The target was a CENP-V/GFA domain-containing protein from Gammaproteobacteria.

Target sequence: MEHHQVEKISGSCLCGAVTFEVDNHFKLFHLCHCHQCQKISGSAHVSNLFVNKEAISWLSGREKIHRYDVPGRQISNVFCTQCGSSVPYVSGSGRALIVPAGTLDGEPNIGPQNHIYMEDSRDWHENIASVDCFERYTD

Starting minibinder sequence: GISEEDFFDTVLMQIDLAIDGIKKDPNYDDLKARIEQLKKITSPDEMLKGVEALLAKFKNDKRAASLIAVLLASTRRALAALNQ

Folding the sequences together gives this model.
Amino acid sequence: MEHHQVEKISGSCLCGAVTFEVDNHFKLFHLCHCHQCQKISGSAHVSNLFVNKEAISWLSGREKIHRYDVPGRQISNVFCTQCGSSVPYVSGSGRALIVPAGTLDGEPNIGPQNHIYMEDSRDWHENIASVDCFERYTD
Amino acid sequence: GISEEDFFDTVLMQIDLAIDGIKKDPNYDDLKARIEQLKKITSPDEMLKGVEALLAKFKNDKRAASLIAVLLASTRRALAALNQ
Repeated sequence: MEHHQVEKISGSCLCGAVTFEVDNHFKLFHLCHCHQCQKISGSAHVSNLFVNKEAISWLSGREKIHRYDVPGRQISNVFCTQCGSSVPYVSGSGRALIVPAGTLDGEPNIGPQNHIYMEDSRDWHENIASVDCFERYTD
Repeated sequence: GISEEDFFDTVLMQIDLAIDGIKKDPNYDDLKARIEQLKKITSPDEMLKGVEALLAKFKNDKRAASLIAVLLASTRRALAALNQ
């Protein structure tokens, strides 16, 4: 890295009560299809970015965060108690900050690298790329 | 391009994620011990060779092989970025 300063990217929960900045120097980007991630998101997978745990600066609303650790797993559901939407969290092993990609206000430095736990993937997800696309739905 | 420090930061992060994923594996103690040997490697090219050998050794342990394959993919990607 030519400079010691790393470009920052901002993010928030849905309602804006929880806000943060994180170094836009993510190391890994995994799409996890495990059953727990499906339950956490209500979707086919979660889109998790990984960076050193020191990379985040919490700007507001940290007191509104709740963490549920899935018993027996290194998976957590961490969310804003005001709106319920996900926020970044430190992994169970304590080394990595996990950033749900959808919480960011811009584009991370890397794109998705791997699908993991595909043995749990949902049948309805297999053909998602081939369904009809519309630019808008309602105003 | 990335630095050698970034290469090892990335690979060690993926190694820790893999260790978390194998805790239920009947070969956990042996696999963890072998992963610890990987952490002693200080050459990126030797790290790639070490991960490849680990995958070959555990190819018949379906769960372990899957997690090591993710580690291999990340190591290859990081090595390619280092060589840019």

All structures and effects described here were computed, and none was measured by experiment.

## Step 1: T10S/M13R

The T10S/M13R variant was predicted to lose much of its affinity, and no reliable complex emerged. In the starting design, binder Thr10 rested against target Lys27, while binder Met13 sat among target Lys27, Leu28, Phe50, Val51 and Ala96. A charged arginine probably suited that largely nonpolar patch poorly, though losing threonine's methyl group may also have mattered. The start remained the parent sequence.

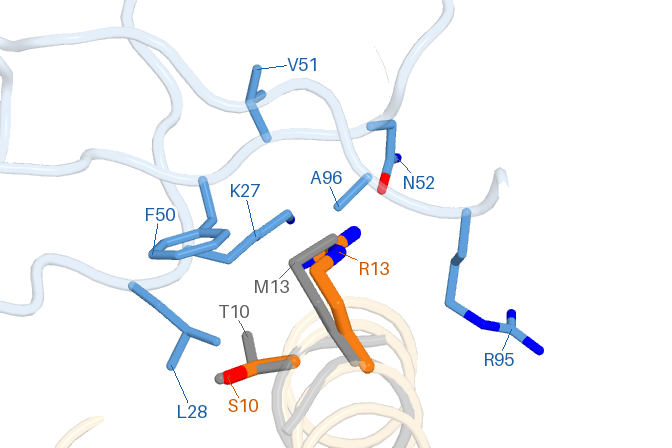
M13R and T10S laid onto the parent's pose, with old side chains gray, new ones orange, and target residues including Lys27, Leu28 and Phe50 blue. The close-ups each come from a single predicted structure, whose polar contacts are dashed; the text goes by what most predictions agree on, which may be fewer bonds.

## Step 2: S74I/R77Y

Set against the parent sequence, S74I/R77Y was modelled as a roughly equivalent binder. On binder helix 4, Ser74 had only grazed the target, whereas Ile74 lay against target Leu28, His30 and Gln113. Binder Tyr77 kept the arginine's contact with target Gln113 but lacked its hydrogen bond to Asn114. The gain and loss may have cancelled, and neither edit was kept.

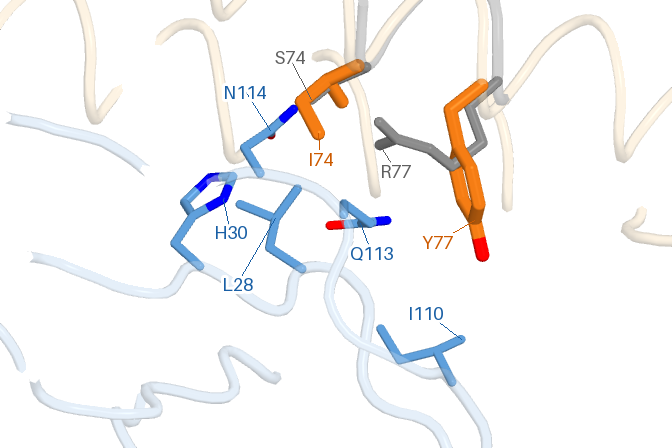
S74I and R77Y beside target Leu28, His30, Gln113 and Asn114.

## Step 3: D20A/L67H

D20A/L67H left the binder's predicted hold on the target tighter. Binder Leu67 had lacked a steady partner, but His67 settled against target Tyr117, while binder Ala20 gave up most of the contact with target Gln74. Along binder helix 1, Asp9 gained a hydrogen bond to target Asn52, Leu12 reached target Arg95, and Thr10 replaced Met13 against target Leu28. The new contact between aromatic rings plausibly helped, but neither edit was tested alone. Both entered the parent sequence.

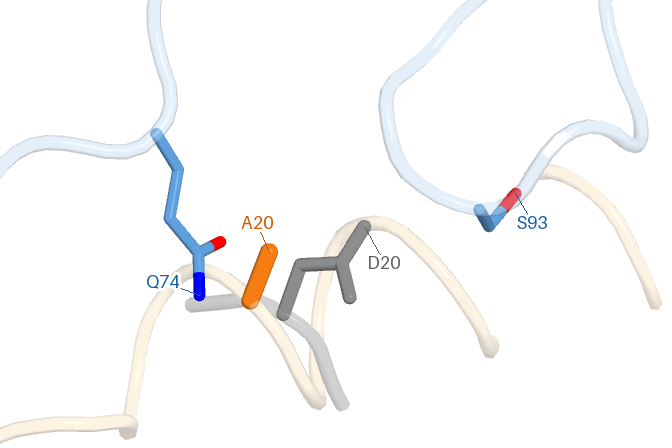
D20A beside target Gln74 and Ser93.

## Step 4: D6Q/L12Y/K39L

The D6Q/L12Y/K39L variant suffered a large loss of predicted affinity. Binder Asp6 had formed a salt bridge with target Lys27 and a hydrogen bond with His25, and neutral Gln6 kept neither. Binder Tyr12 lost the leucine's contact with target Arg95, and binder Asp9 and Thr10 also disengaged. Removing binder Lys39 from near the positive Arg95 might have eased repulsion, but any benefit was outweighed. The edits were dropped.

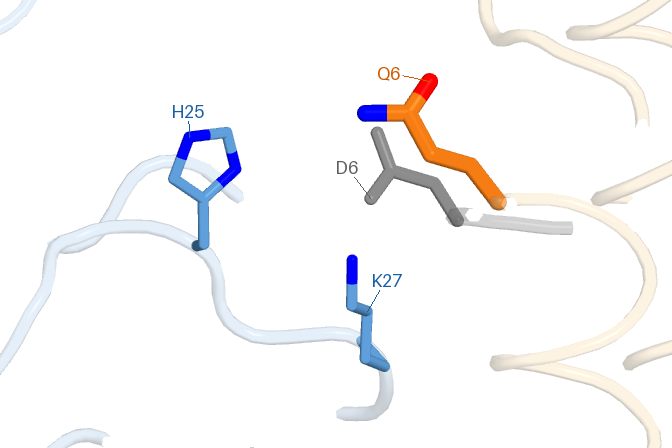
D6Q beside target His25 and Lys27.

## Step 5: D16E/L17A

Compared with the parent sequence, D16E/L17A was predicted to be a far weaker binder, with no dependable placement on the target. Binder Asp16 had made a salt bridge to target Arg95 and a hydrogen bond to Ser93, and binder Leu17 had leaned on target Phe50. Glutamate carries the same charge farther out, and alanine offers much less nonpolar surface, so either could have spoiled the fit. Neither was retained.

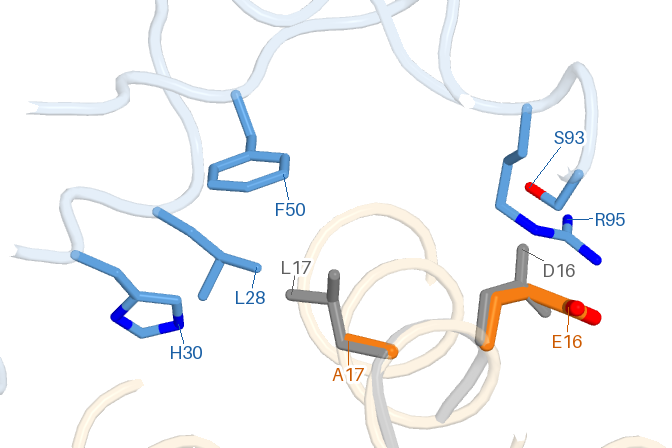
L17A and D16E laid onto the parent's pose, near target Phe50, Ser93 and Arg95.

## Step 6: T10E

T10E alone left the modelled grip much looser, and the variant's position on the target was uncertain. Binder Thr10 had nestled against target Lys27 and Leu28. A glutamate near a lysine might look attractive, but the result suggested that this spot needed a compact side chain that fitted closely more than it needed a negative charge. Thr10 stayed.

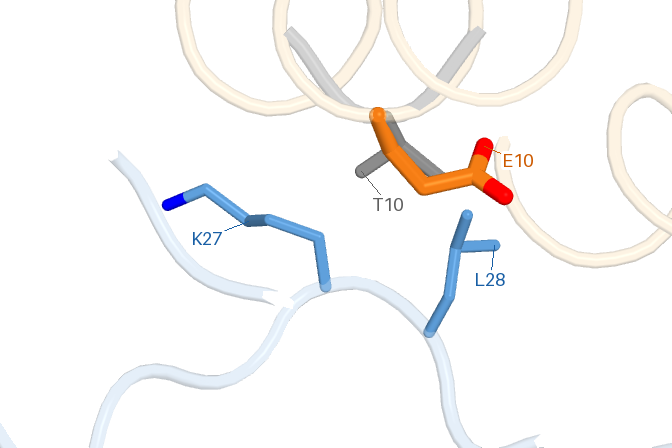
T10E laid onto the parent's pose, beside target Lys27 and Leu28.

## Step 7: D9L/D16N/K23Q

The D9L/D16N/K23Q variant lost a great deal of computed affinity and gave no trustworthy bound structure. Leucine's side chain could not reproduce the hydrogen bond from binder Asp9 to target Asn52. Asparagine resembled binder Asp16 in shape but lacked the charge for a salt bridge with target Arg95. Binder Lys23 had no steady contact in this parent, making the aspartate edits the likelier causes. All three were discarded.

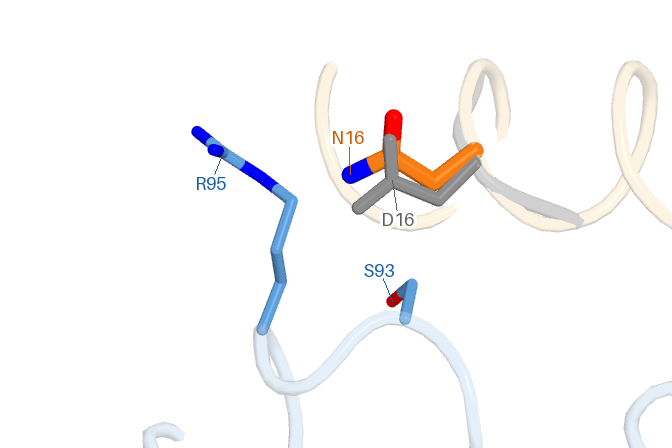
D16N beside target Ser93 and Arg95.

## Step 8: E5K

Against the parent sequence, E5K was predicted to be a stronger binder. Binder Glu5 had made no lasting contact, and Lys5 only brushed target Asn52, so the contacts did not explain the gain. Reversing a charge in this very acidic stretch of helix 1 may have improved the local electrostatics. E5K was carried forward.

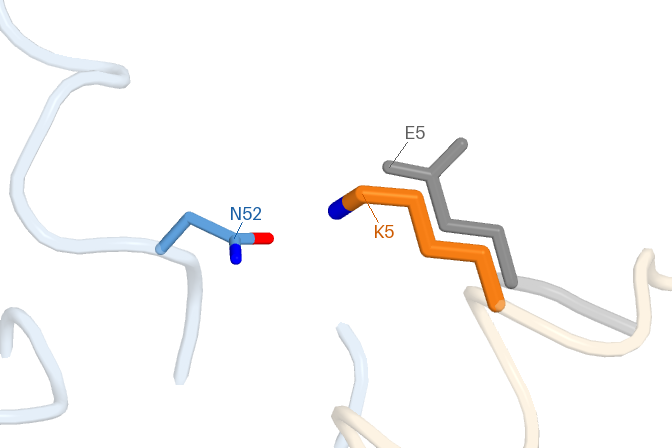
E5K beside target Asn52.

## Step 9: A20D/I22V/S74T

A20D/I22V/S74T tightened the predicted hold. The restored binder Asp20 did more than it had in the starting design, forming a salt bridge with target Arg73 and hydrogen bonds to target Tyr117 and the Gln74 backbone. Nearby, binder Lys23 came to rest on target Gly72, although binder Gln14 slipped off target Leu28.

Binder Val22 made no steady contact and Thr74 only skimmed target Leu28, so Asp20 seemed the likeliest contributor, though its effect was not isolated here. All three edits joined the parent sequence.

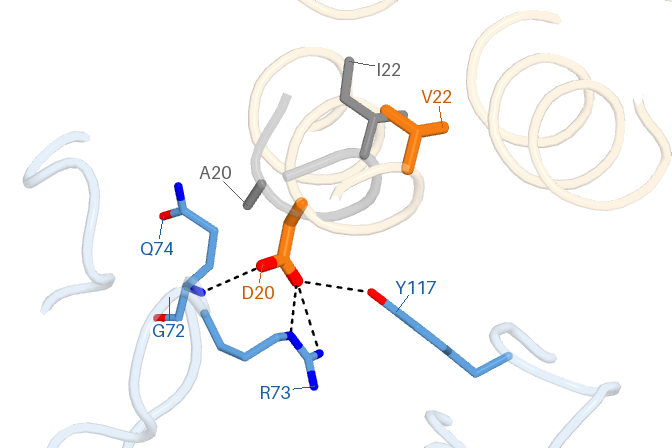
A20D and I22V with target Gly72, Arg73, Gln74 and Tyr117.

## Step 10: M13V/G21V/R63Y

The M13V/G21V/R63Y variant showed a steep fall in predicted affinity. Binder Val13 touched target Leu28 and Phe50 but lost methionine's reach to Lys27, Val51 and Asn52. Binder Val21 pressed against target Tyr117, to which the glycine backbone had been hydrogen bonded. Binder Tyr63 gained a hydrogen bond to that tyrosine but gave up arginine's salt bridge with target Glu119. The hydrogen bonds from binder Asp9 to target Asn52 and binder Asp20 to target Tyr117 also went. No single edit could be blamed, and none was kept.

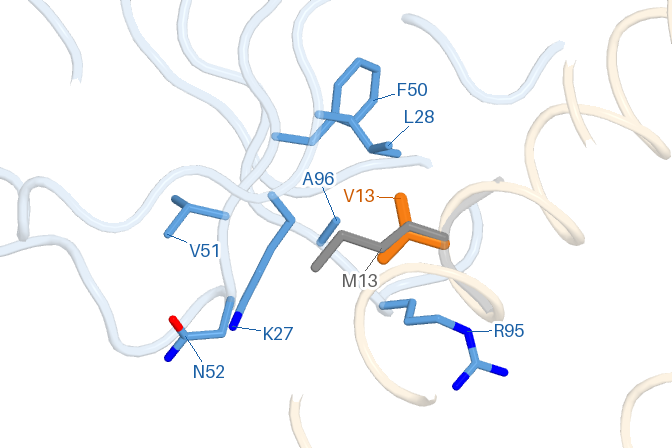
M13V among target Lys27, Leu28, Phe50, Val51, Asn52, Arg95 and Ala96.

## Step 11: D20Y

Set against the parent sequence, D20Y was modelled as a weaker binder. Binder Tyr20 still lay against target Gln74, but the salt bridge to target Arg73 and the aspartate's hydrogen bonds disappeared, as did the contact between binder Lys23 and target Gly72. Aromatic bulk apparently could not make up for the polar network, so Asp20 stayed.

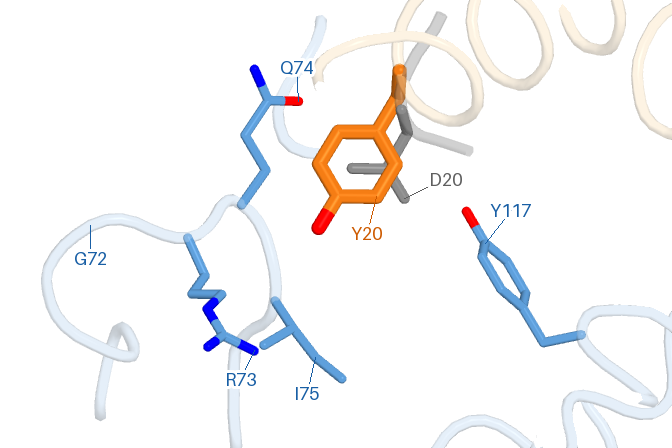
D20Y beside target Gly72, Arg73, Gln74 and Tyr117.

## Step 12: D6Q/D16Y

D6Q/D16Y left the expected hold on the target far looser. Binder Tyr16 touched and hydrogen bonded to target Arg95 but could not form a salt bridge, and binder Gln6 lost the one to target Lys27. As in step 4, which also included D6Q, binder Asp9 and Thr10 lost their contacts, hinting that Asp6 helped anchor that end of helix 1. New contacts elsewhere did not compensate, and the pair was rejected.

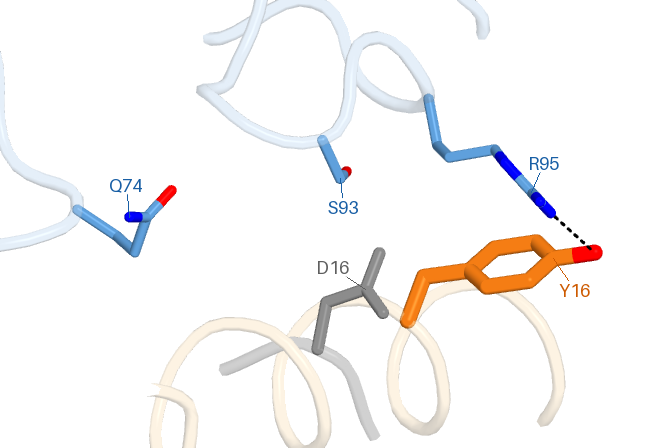
D16Y beside target Gln74, Ser93 and Arg95.

## Step 13: D20P

The D20P variant was computed to lose affinity heavily. Binder Pro20 touched target Gln74 but made none of the aspartate's polar interactions. Binder Lys23 also parted from target Gly72, and binder His67 from target Tyr117. Proline lacks the backbone NH that a helix uses for hydrogen bonding, so distortion of helix 1 could explain why it fared worse than tyrosine. It was not adopted.

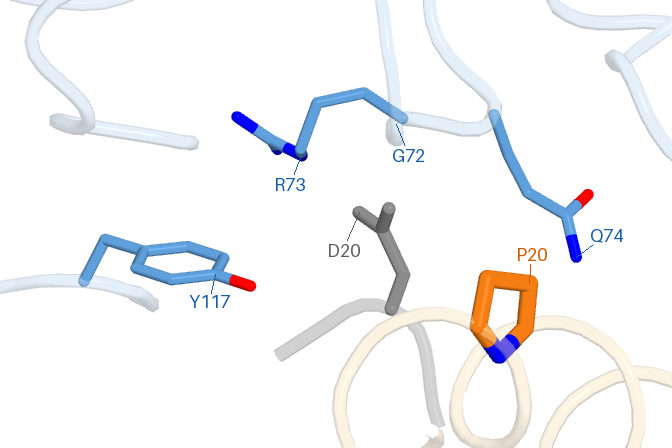
D20P beside target Gly72, Arg73, Gln74 and Tyr117.

## Step 14: D9Q/D16R/R77H

Relative to the parent sequence, D9Q/D16R/R77H was a much weaker binder in the predictions, and its bound arrangement was unresolved. Arginine at binder position 16 put a positive charge where aspartate had paired with target Arg95, making repulsion a reasonable suspect. The other edits could also have disturbed binder Asp9's bond to target Asn52 and binder Arg77's contact with target Gln113. The parent sequence stood.

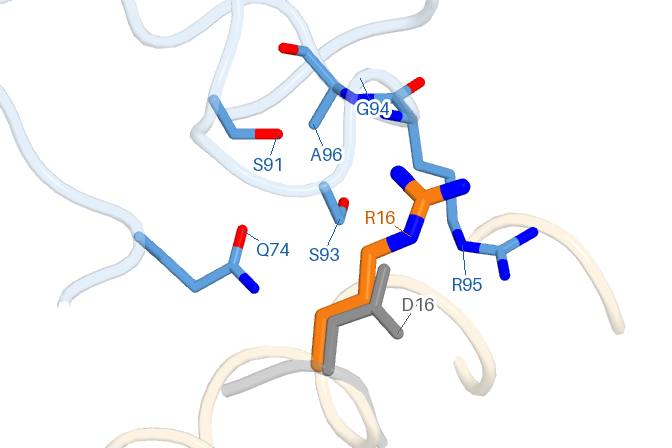
D16R laid onto the parent's pose, near target Gln74, Ser93 and Arg95.

## Step 15: K23Q/I35F

K23Q/I35F left the predicted hold about as it was. Binder Gln23 preserved the lysine's hydrogen bond to the backbone of target Gly72, suggesting that a neutral donor could serve there. Binder position 35, on helix 2, had no steady target contact with either side chain. Binder Asp16 gained a backbone hydrogen bond to target Gln74, while binder Asp20 lost its bond to target Tyr117. Neither edit went forward.

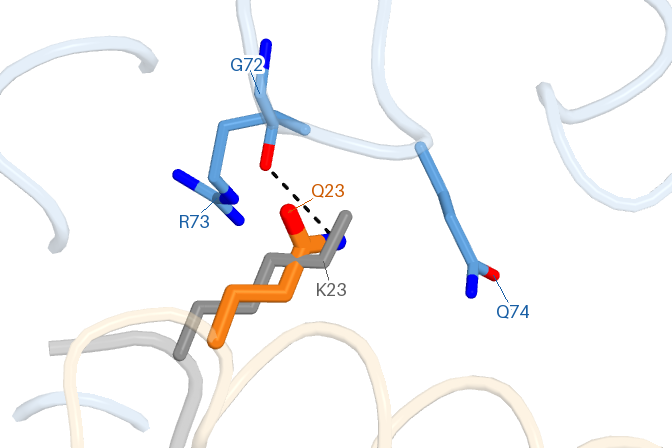
K23Q beside target Gly72, Arg73 and Gln74.

## Step 16: D20K

The D20K variant lost much of its modelled affinity. Binder Lys20 still contacted target Gln74 and bonded to its backbone, but the links to target Arg73 and Tyr117 were gone, and binder Lys23 no longer rested on target Gly72. Reversing the charge probably turned attraction to Arg73 into repulsion. The parent sequence kept Asp20.

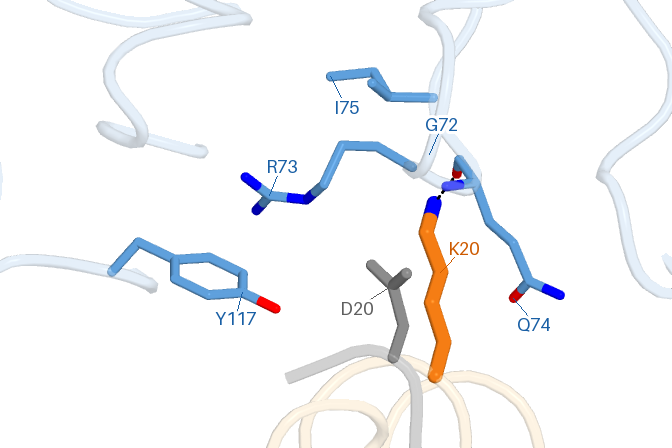
D20K beside target Gly72, Arg73, Gln74 and Tyr117.

## Step 17: L17K

Next to the parent sequence, L17K was predicted to bind far more weakly. Binder Lys17 still reached target Phe50 and also touched His30, but binder Met13 lost contact with target Arg95, and binder Asp20 its bond to target Tyr117. The likely cost was partly burying a charge where leucine had offered nonpolar surface to an aromatic ring. Leu17 was retained.

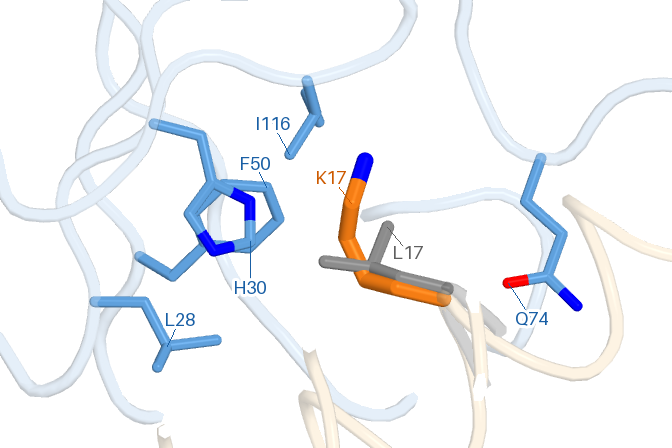
L17K among target Leu28, His30, Phe50 and Ile116.

## Step 18: D16T

D16T made the computed grip much looser. Binder Thr16 remained against target Ser93 and Arg95 but formed neither the hydrogen bond nor the salt bridge, and binder Asp20 again lost its bond to target Tyr117. As a lone edit, this gave direct support to the idea that position 16 needed aspartate's polar interactions as well as simple contact. It was set aside.

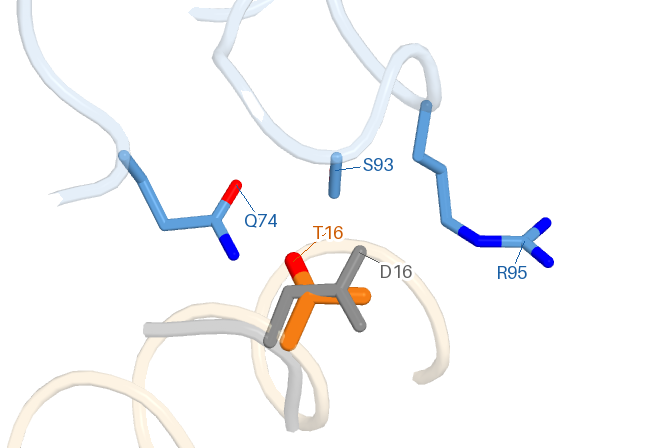
D16T beside target Gln74, Ser93 and Arg95.

## Step 19: L12A/M13I/D16E

The L12A/M13I/D16E variant dropped sharply in predicted affinity. Binder Ala12 still touched target Arg95, while binder Ile13, like valine earlier, traded target Lys27, Val51 and Asn52 for Leu28 and Phe50. Despite its charge, binder Glu16 lost the salt bridge to target Arg95 and the hydrogen bond to Ser93, suggesting that length mattered too. The bond from binder Asp20 to target Tyr117 also went. The edits' effects could not be separated, and none was kept.

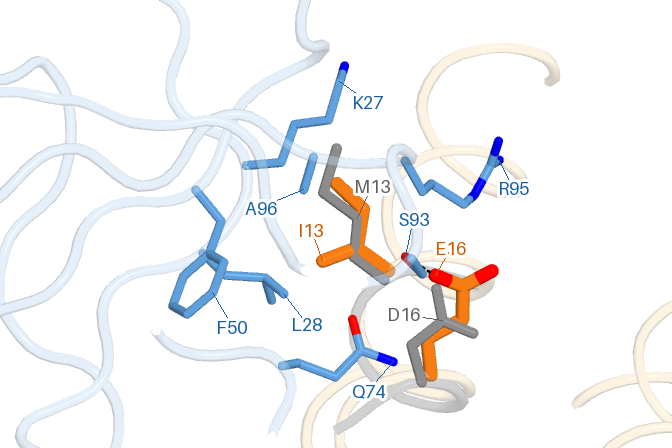
M13I and D16E with target Lys27, Leu28, Phe50, Ser93 and Arg95.

## The resulting design

The best design overall came from step 9 and was predicted to bind far better than the start. It differed from the start by E5K/I22V/L67H/S74T, since position 20 had returned to aspartate.

Final sequence: GISEKDFFDTVLMQIDLAIDGVKKDPNYDDLKARIEQLKKITSPDEMLKGVEALLAKFKNDKRAASHIAVLLATTRRALAALNQ

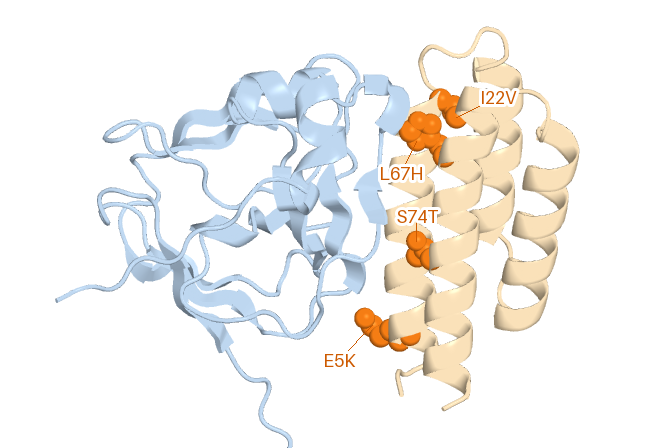
The whole final complex, with the target pale blue, the binder pale orange, and side chains that differ from the start as orange spheres.

## What the target wanted from a binder

The predictions favored a binder helix 1 with a nonpolar center flanked by aspartates. In the center, compact Thr10 met target Lys27 and Leu28, long, flexible Met13 stretched between target Lys27, Val51 and Ala96, and Leu17 covered target Phe50. Around them, binder Asp6, Asp16 and Asp20 paired with target Lys27, Arg95 and Arg73, respectively, while binder Asp9 and Gln14 hydrogen bonded to target Asn52 and His30. Single edits supported the choices at positions 10, 16, 17 and 20, whereas the case for 6, 9 and 13 rested on combined edits.

On helix 4, the favored design placed Arg63 by target Glu119, His67 against target Tyr117, and Val70 against target Ile116. Lysine was preferred to glutamate at binder position 5, and positions 23, 35, 74 and 77 appeared to tolerate some change. The predictions argued against glutamate at 10, charged or beta-branched residues at 13, lysine at 17, and tyrosine, proline or lysine at 20. Every variant that replaced Asp16, even with glutamate or asparagine, was predicted to bind far more weakly.